# Designing a minibinder for a DUF3016 protein

The target is a DUF3016 domain-containing protein from Undibacterium.

Target sequence: MKQVLFSLITACVFVGSACAGEAKVSWQELEKFTDIRAANESQQGFQTRIVKEFDLIFADLAKSLPDGYQLEVNVTDLDLAGEVNAANRALRIVKPVSWPRMRFTYTLKNAGNEVLASGKESLKDMGFMSGSRTPSGISSFPYEEKMLHDWFVRQQRAKIFPK

Starting binder: GERVVVNPYLPEGEGDPREVMRETAPAVREVFADPDEPTRVEIRLIVANEDGRVVEELQQVLHFN

A model of the two together, with the target as the first chain:
């Protein structure tokens, strides 16, 4: 009976380590964005999916922040990788010349609600197709997700964000 | 030659991924039937759940000359 108790105690510790930083994302007027055109979806449905999935991308990045930290983001522009084909709107066609771009402002706050960092970002990934395959991730926007992940890691390496 | 990617999207449970892939290929052939240069098109079908998380990917490569 005594040796079984050590295993149960270990399992409880894993549950307690799930607390992490959070993200709070707001979006400027989507109709003013450079390119969030739907291909084989309704425009409204596609925009709903974009907001949902990018909110998840930022939330996932924020999980590496200390407990109680909050990353606040205001997205001001998005130019999705590729372009919807003018002749056949069922397809978004992704070429090396159609790199993703995103503009947003951010504020990082600690658990005491103090501002630790803020900035205005204009990201682009001109080399997004240099790898042999599409990046892996949690979303259906793998190029944009990788671009944001690389940005977040750069903030940590620069000691702007904690690790 | 030119390298191109197309990423069709399918919500989990709202269709057969293999059938969507079969339907996507003709649309790609129409767009690239007479290319200006040899073109490699990768079709990557993304299947995602209701939270927007990817649960399956299928791929197919087409070549046009």
């Amino acid at each position: 009976m005594k040796q079984v108790l050590f295993s149960l105690i270990t399992a409880c510790v894993f549950v307690g380590s799930a607390c992490a930083g959070e993200a709070k994302v707001s979006w400027q007027e989507l109709e003013k964005f450079t390119d969030i055109r739907a291909a084989n979806e309704s425009q409204q449905g596609f925009q709903t999916r974009i907001v949902k999935e990018f909110d998840l991308i930022f939330a996932d990045l924020a999980k590496s922040l200390p407990d109680g930290y909050q990353l606040e983001v205001n997205v001001t522009d998005l130019d999705l990788a590729g372009e919807v084909n003018a002749a056949n709107r069922a397809l978004r066609i992704v070429k090396p010349v159609s790199w993703p771009r995103m503009r947003f402002t951010y504020t990082l706050k600690n658990a005491g609600n103090e501002v630790l960092a803020s900035g205005k970002e204009s990201l682009k990934d001109m080399g997004f197709m240099s790898g042999s395959r599409t990046p892996s991730g949690i979303s259906s926007f793998p190029y944009e997700e990788k671009m944001l992940h690389d940005w977040f890691v750069r903030q940590q390496r620069a000691k702007i964000f904690p690790k | 030659g030119e390298r191109v990617v197309v990423n069709p999207y399918l919500p989990e449970g709202e269709g057969d991924p293999r059938e969507v892939m079969r339907e996507t290929a003709p649309a790609v052939r129409e767009v690239f039937a007479d290319p200006d240069e040899p073109t490699r098109v990768e079709i990557r079908l993304i299947v995602a759940n209701e939270d927007g998380r990817v649960v399956e990917e299928l791929q197919q490569v087409l070549h046009f000359n």

All structures and binding effects here are computed predictions, not measurements.

## The binder's early strands and helix

Step 1. Binder Val6, in the first strand, grazes target Leu91 and Arg92, while helix residue Ala27 packs on that leucine. Would V6Q/A27Q bind any differently from the current lead, the starting design?

Prediction: Yes, more weakly. Gln6 gains a backbone hydrogen bond with target Arg92 and packs on target Val94 and Tyr143, but Gln27 only skims target Leu91. Polar side chains may suit this nonpolar patch poorly.

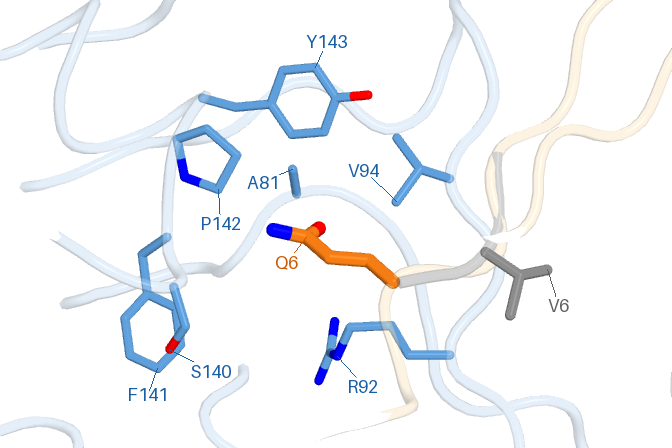
V6Q near target Arg92, Val94 and Tyr143, with the old side chain gray, the new one orange and target residues blue. Throughout, dashed lines are the polar contacts of just the one model drawn; the text counts only contacts that most of the models share.

Step 2. The binder helix's Val31 rests against target Asn85. Does V31D raise, lower or preserve binding?

Prediction: Lowers it. Asp31 forms a salt bridge with target Arg89, which perhaps cannot repay the lost packing and the cost of stripping water from a charge.

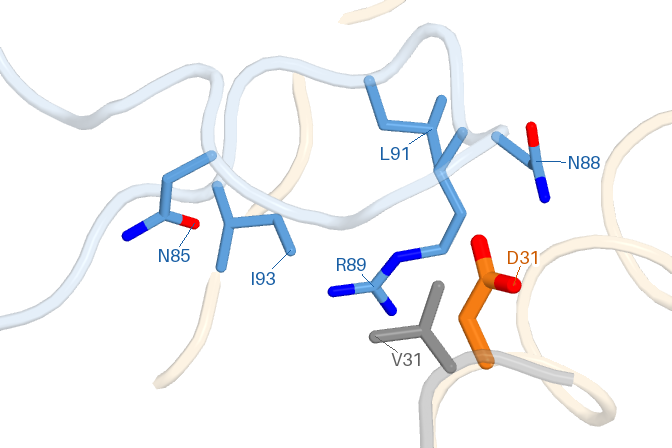
V31D near target Asn85 and Arg89.

Step 3. In the binder helix, Glu30 brushes target Asn88 and Phe32 packs on target Ile93. Loop residue Glu50 hydrogen-bonds through its backbone to target Lys52. Is E30D/F32R/E50W positive, negative or null for affinity?

Prediction: Negative, most likely. The binder docks differently, with Arg32 pairing with target Glu53 but close to like-charged target Arg49, and Trp50 lacking a stable partner. Removing the aromatic ring may have loosened the original pose.

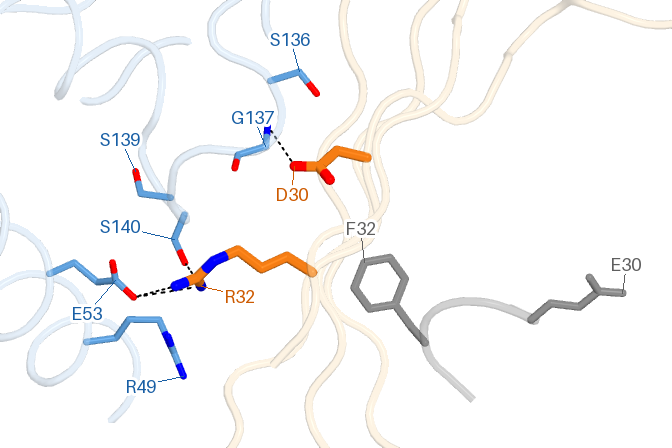
F32R/E30D near target Arg49, Glu53 and Ser140, with the old binder overlaid on the new pose.

Step 4. Binder Val6 grazes target Leu91 and Arg92, and second-strand Tyr9 packs on target Arg49 and Ser140. Does V6L/Y9L give a stronger binder, a weaker binder or no change?

Prediction: A much weaker binder. No reliable pose emerges, so contacts cannot explain the loss.

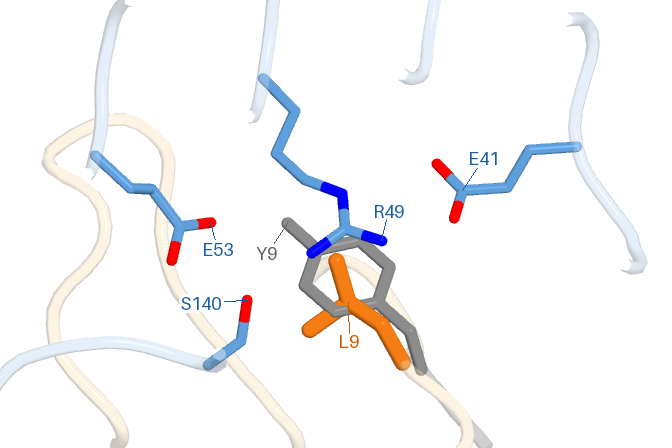
Y9L overlaid on the earlier pose, near target Arg49 and Ser140.

Step 5. Binder Arg3 packs on target Met129 and hydrogen-bonds to its backbone. The binder loop's Val54 pairs backbones with target Ile138 and packs on target Ser139. Would R3I/V54T change binding?

Prediction: Yes, it weakens. Ile3 cannot donate a side-chain hydrogen bond, and Thr54 keeps the backbone pairing but loses the packing. Either loss could matter.

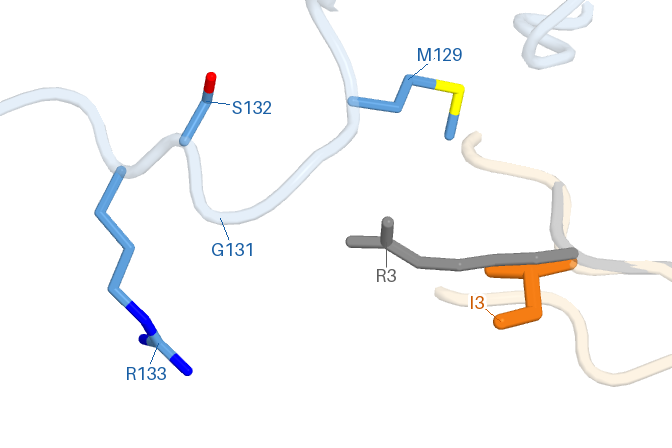
R3I near target Met129 and Gly131.

Step 6. Binder Tyr9 lies against target Arg49 and Ser140, Phe32 against target Ile93, and third-strand Arg44 against target Thr134. Does Y9R/F32L/R44K raise, lower or preserve binding?

Prediction: Lowers it. Arg9 hydrogen-bonds to target Ser140 but puts positive charge beside target Arg49. Leu32 hardly reaches target Ile93 and Lys44 loses steady contact, so repulsion and thinner packing may both contribute.

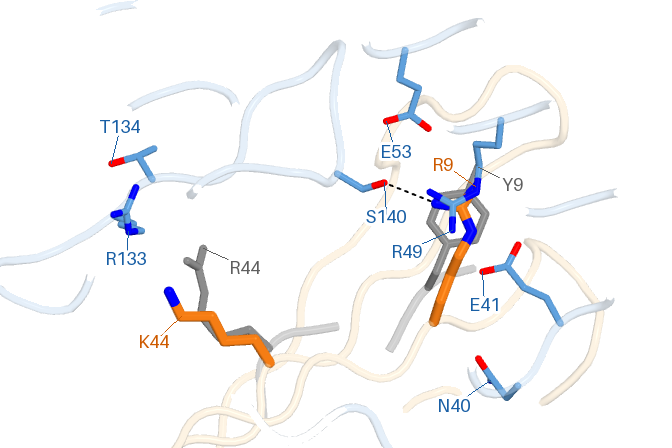
Y9R/R44K near target Arg49, Thr134 and Ser140.

Step 7. Binder Val5 pairs backbones with target Val94. Is V5L positive, negative or null for affinity?

Prediction: Probably negative. Leu5 keeps the pairing and adds packing on target Met129 and Tyr143. More contact does not help here, possibly because the longer side chain crowds the paired strands.

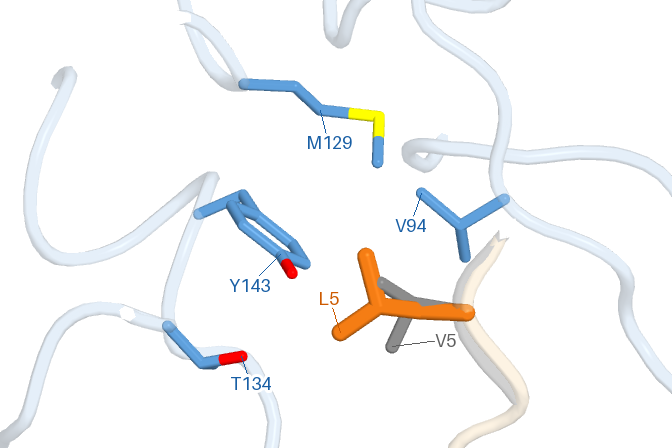
V5L near target Val94, Met129 and Tyr143.

Step 8. In the binder helix, Thr24 skims target Leu91 and Val28 packs on it. Is the T24F/V28F variant stronger, weaker or unchanged?

Prediction: Far weaker. Phe28 still packs on that leucine, while Phe24 finds no lasting partner. The rings may be too bulky for this helix face, though the contacts show no clear cause.

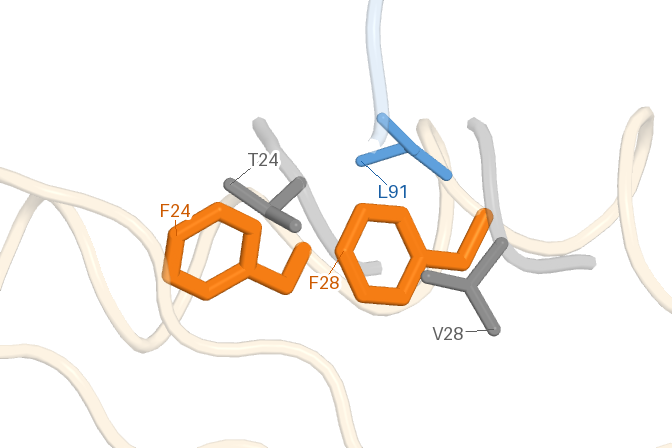
V28F/T24F near target Leu91.

Step 9. Binder Val4 packs on target Lys95. Would V4L bind any differently from the current lead?

Prediction: Yes, far more weakly. Leu4 reaches target Ile93 as well, while binder Glu2 loses its salt bridge to target Lys95. Leucine favors strands less than beta-branched valine does, which may unsettle the pairing.

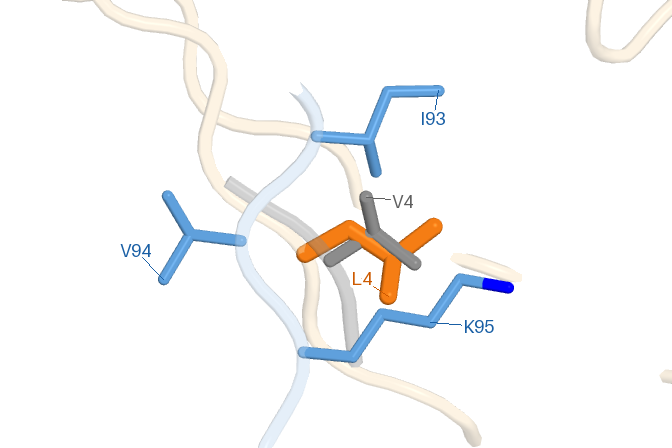
V4L near target Ile93 and Lys95.

Step 10. Binder Glu2 forms a salt bridge with target Lys95, Val4 packs on that lysine, and Arg3 holds target Met129. Does E2Y/R3K/V4I raise, lower or preserve binding?

Prediction: Lowers it. Tyr2 makes no steady contact, Lys3 bonds to the backbone of target Gly131 instead, and Ile4 keeps its packing. No single cause can be separated, and the starting design remains the current lead.

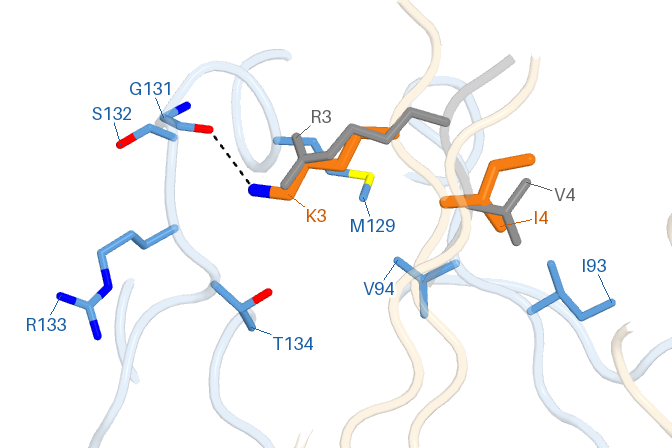
R3K/V4I near target Ile93, Met129 and Gly131.

## The third strand and its neighbors

Step 11. Binder Ile46, in the third strand, packs on target Ser140. Is I46Q positive, negative or null for affinity?

Prediction: Positive, most likely, and this becomes the current lead. Gln46 keeps the packing, and its amide plausibly suits a polar, serine-rich loop. Elsewhere, binder Val6 settles on target Ile93 and binder Asn7 hydrogen-bonds to target Tyr143.

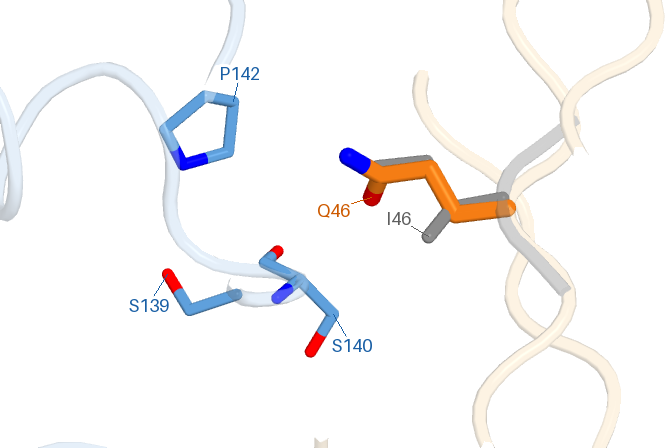
I46Q near target Ser139, Ser140 and Pro142.

Step 12. Binder Tyr9 packs on target Arg49 and Ser140, and loop residue Asp51 brushes target Lys52 and Leu56. Does Y9L/D51L give a stronger binder, a weaker binder or no change?

Prediction: A much weaker binder. Leu9 and binder Gln46 both lose their packing on target Ser140, and Leu51 stays peripheral. The tyrosine ring may span a gap that leucine cannot.

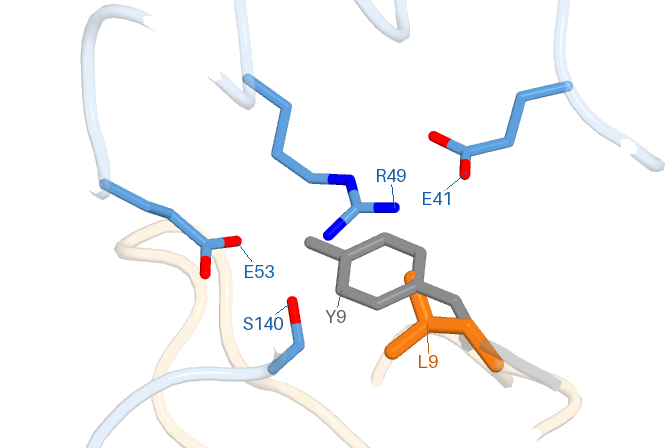
Y9L near target Arg49 and Ser140.

Step 13. Binder Glu2 rests on target Lys95, and Val5 pairs backbones with target Val94. Would E2A/V5A change binding?

Prediction: Yes, it strengthens, making this the current lead. Ala2 gives up its contact, Ala5 keeps the pairing, and binder Glu42 gains a side-chain hydrogen bond with target Thr134. Together with step 7, this suggests that position 5 prefers little bulk, although neither substitution is tested alone.

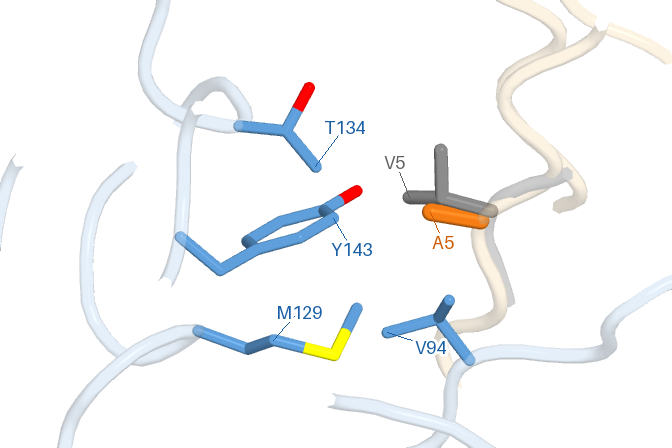
V5A near target Val94, Met129 and Tyr143.

Step 14. Binder Glu42, in the third strand, hydrogen-bonds to target Thr134. Fourth-strand Glu57 and Gln59 graze target Ser136 and Arg133, respectively. Does E42A/E57L/Q59M raise, lower or preserve binding?

Prediction: Lowers it sharply. The pose becomes too uncertain to read. One possibility is that this polar target loop needs the hydrogen-bonding partners just removed.

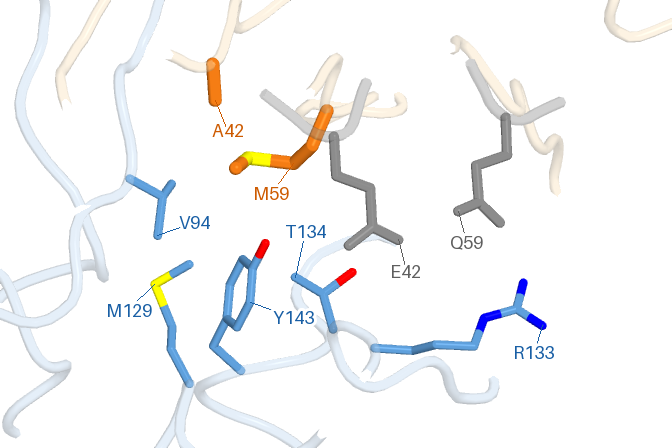
Q59M/E42A overlaid on the earlier pose, near target Arg133 and Thr134.

## The binder's loop and fourth strand

Step 15. The backbone of binder Glu50 hydrogen-bonds to target Lys52, and binder Asp51 lightly touches target Lys52 and Leu56. Is E50K/D51Y positive, negative or null for affinity?

Prediction: Strongly negative. Both positions keep similar contacts, while binder Val54 loses its packing on target Ile138. Trading two acids for a lysine and a ring may be unfavorable beside the target's lysine.

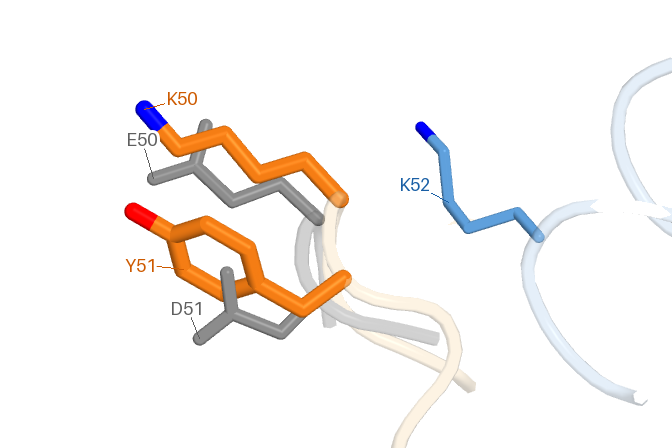
E50K/D51Y near target Lys52.

Step 16. Binder Ala27 now only skims target Asn88 and Leu91, Glu50 bonds through its backbone to target Lys52, and Glu57 grazes target Ser136. Is the A27L/E50Q/E57R variant stronger, weaker or unchanged?

Prediction: Stronger, and it becomes the current lead. Leu27 packs on target Leu91, and Gln50 keeps the backbone bond. Arg57 packs on target Ser136 and bonds to the backbone of target Gly137, while binder Arg44 engages the same loop. Better nonpolar packing and arginine's reach could both contribute.

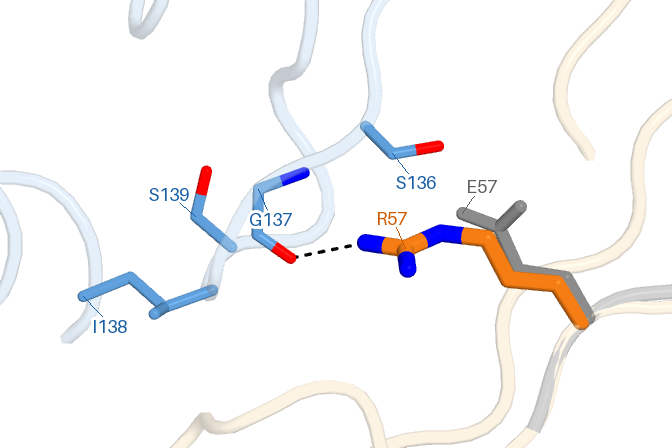
E57R near target Ser136 and Gly137.

Step 17. Binder Tyr9 packs on target Arg49 and Ser140, Gln46 now hydrogen-bonds to that serine's backbone, and Arg57 holds target Ser136 and Gly137. Would Y9L/Q46N/R57Q bind any differently from the current lead?

Prediction: Yes, far more weakly. Leu9 retains only target Arg49, and neither Asn46 nor Gln57 keeps a stable contact. The shorter side chains probably fall short of the target loop.

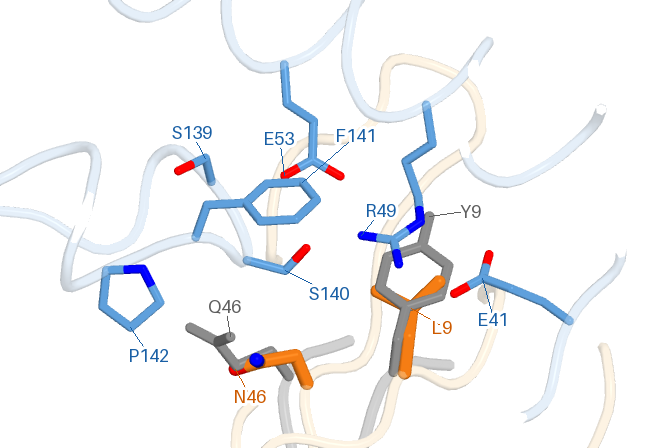
Y9L/Q46N near target Arg49 and Ser140.

## What this target wants

The best design comes from step 16 and carries E2A/V5A/A27L/I46Q/E50Q/E57R. It is predicted to bind far better than the start, with a confidently modelled interface.

Final binder: GARVAVNPYLPEGEGDPREVMRETAPLVREVFADPDEPTRVEIRLQVANQDGRVVERLQQVLHFN

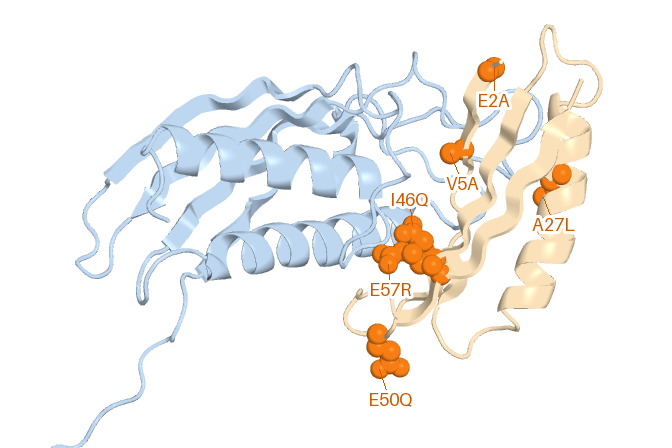
The final complex, with the target pale blue, the binder pale orange and side chains that differ from the start as orange spheres.

Along target Leu91 to Lys95, the predictions favor backbone pairing and closely fitted nonpolar side chains. Binder Ala5 pairs with target Val94, flanked by binder Val4 on target Lys95 and binder Val6 on target Ile93. From the binder helix, Leu27 covers target Leu91 and Phe32 meets target Ile93. Nearby, binder Arg3 and Asn7 hydrogen-bond to target Met129 and Tyr143, respectively.

Along target Thr134 to Ser140, they favor long polar side chains: binder Glu42, Arg44, Gln46 and Arg57, with Val54 adding backbone pairing. They also favor keeping binder Tyr9 against target Arg49 and Ser140, although it is never replaced alone.

The clearest substitutions to avoid, each predicted to weaken binding by itself, are leucine at binder position 4 or 5 and aspartate at 31. Combined substitutions also argue against large rings at 24 and 28, positive charge near target Arg49 or Lys52, and shorter side chains at 46 and 57.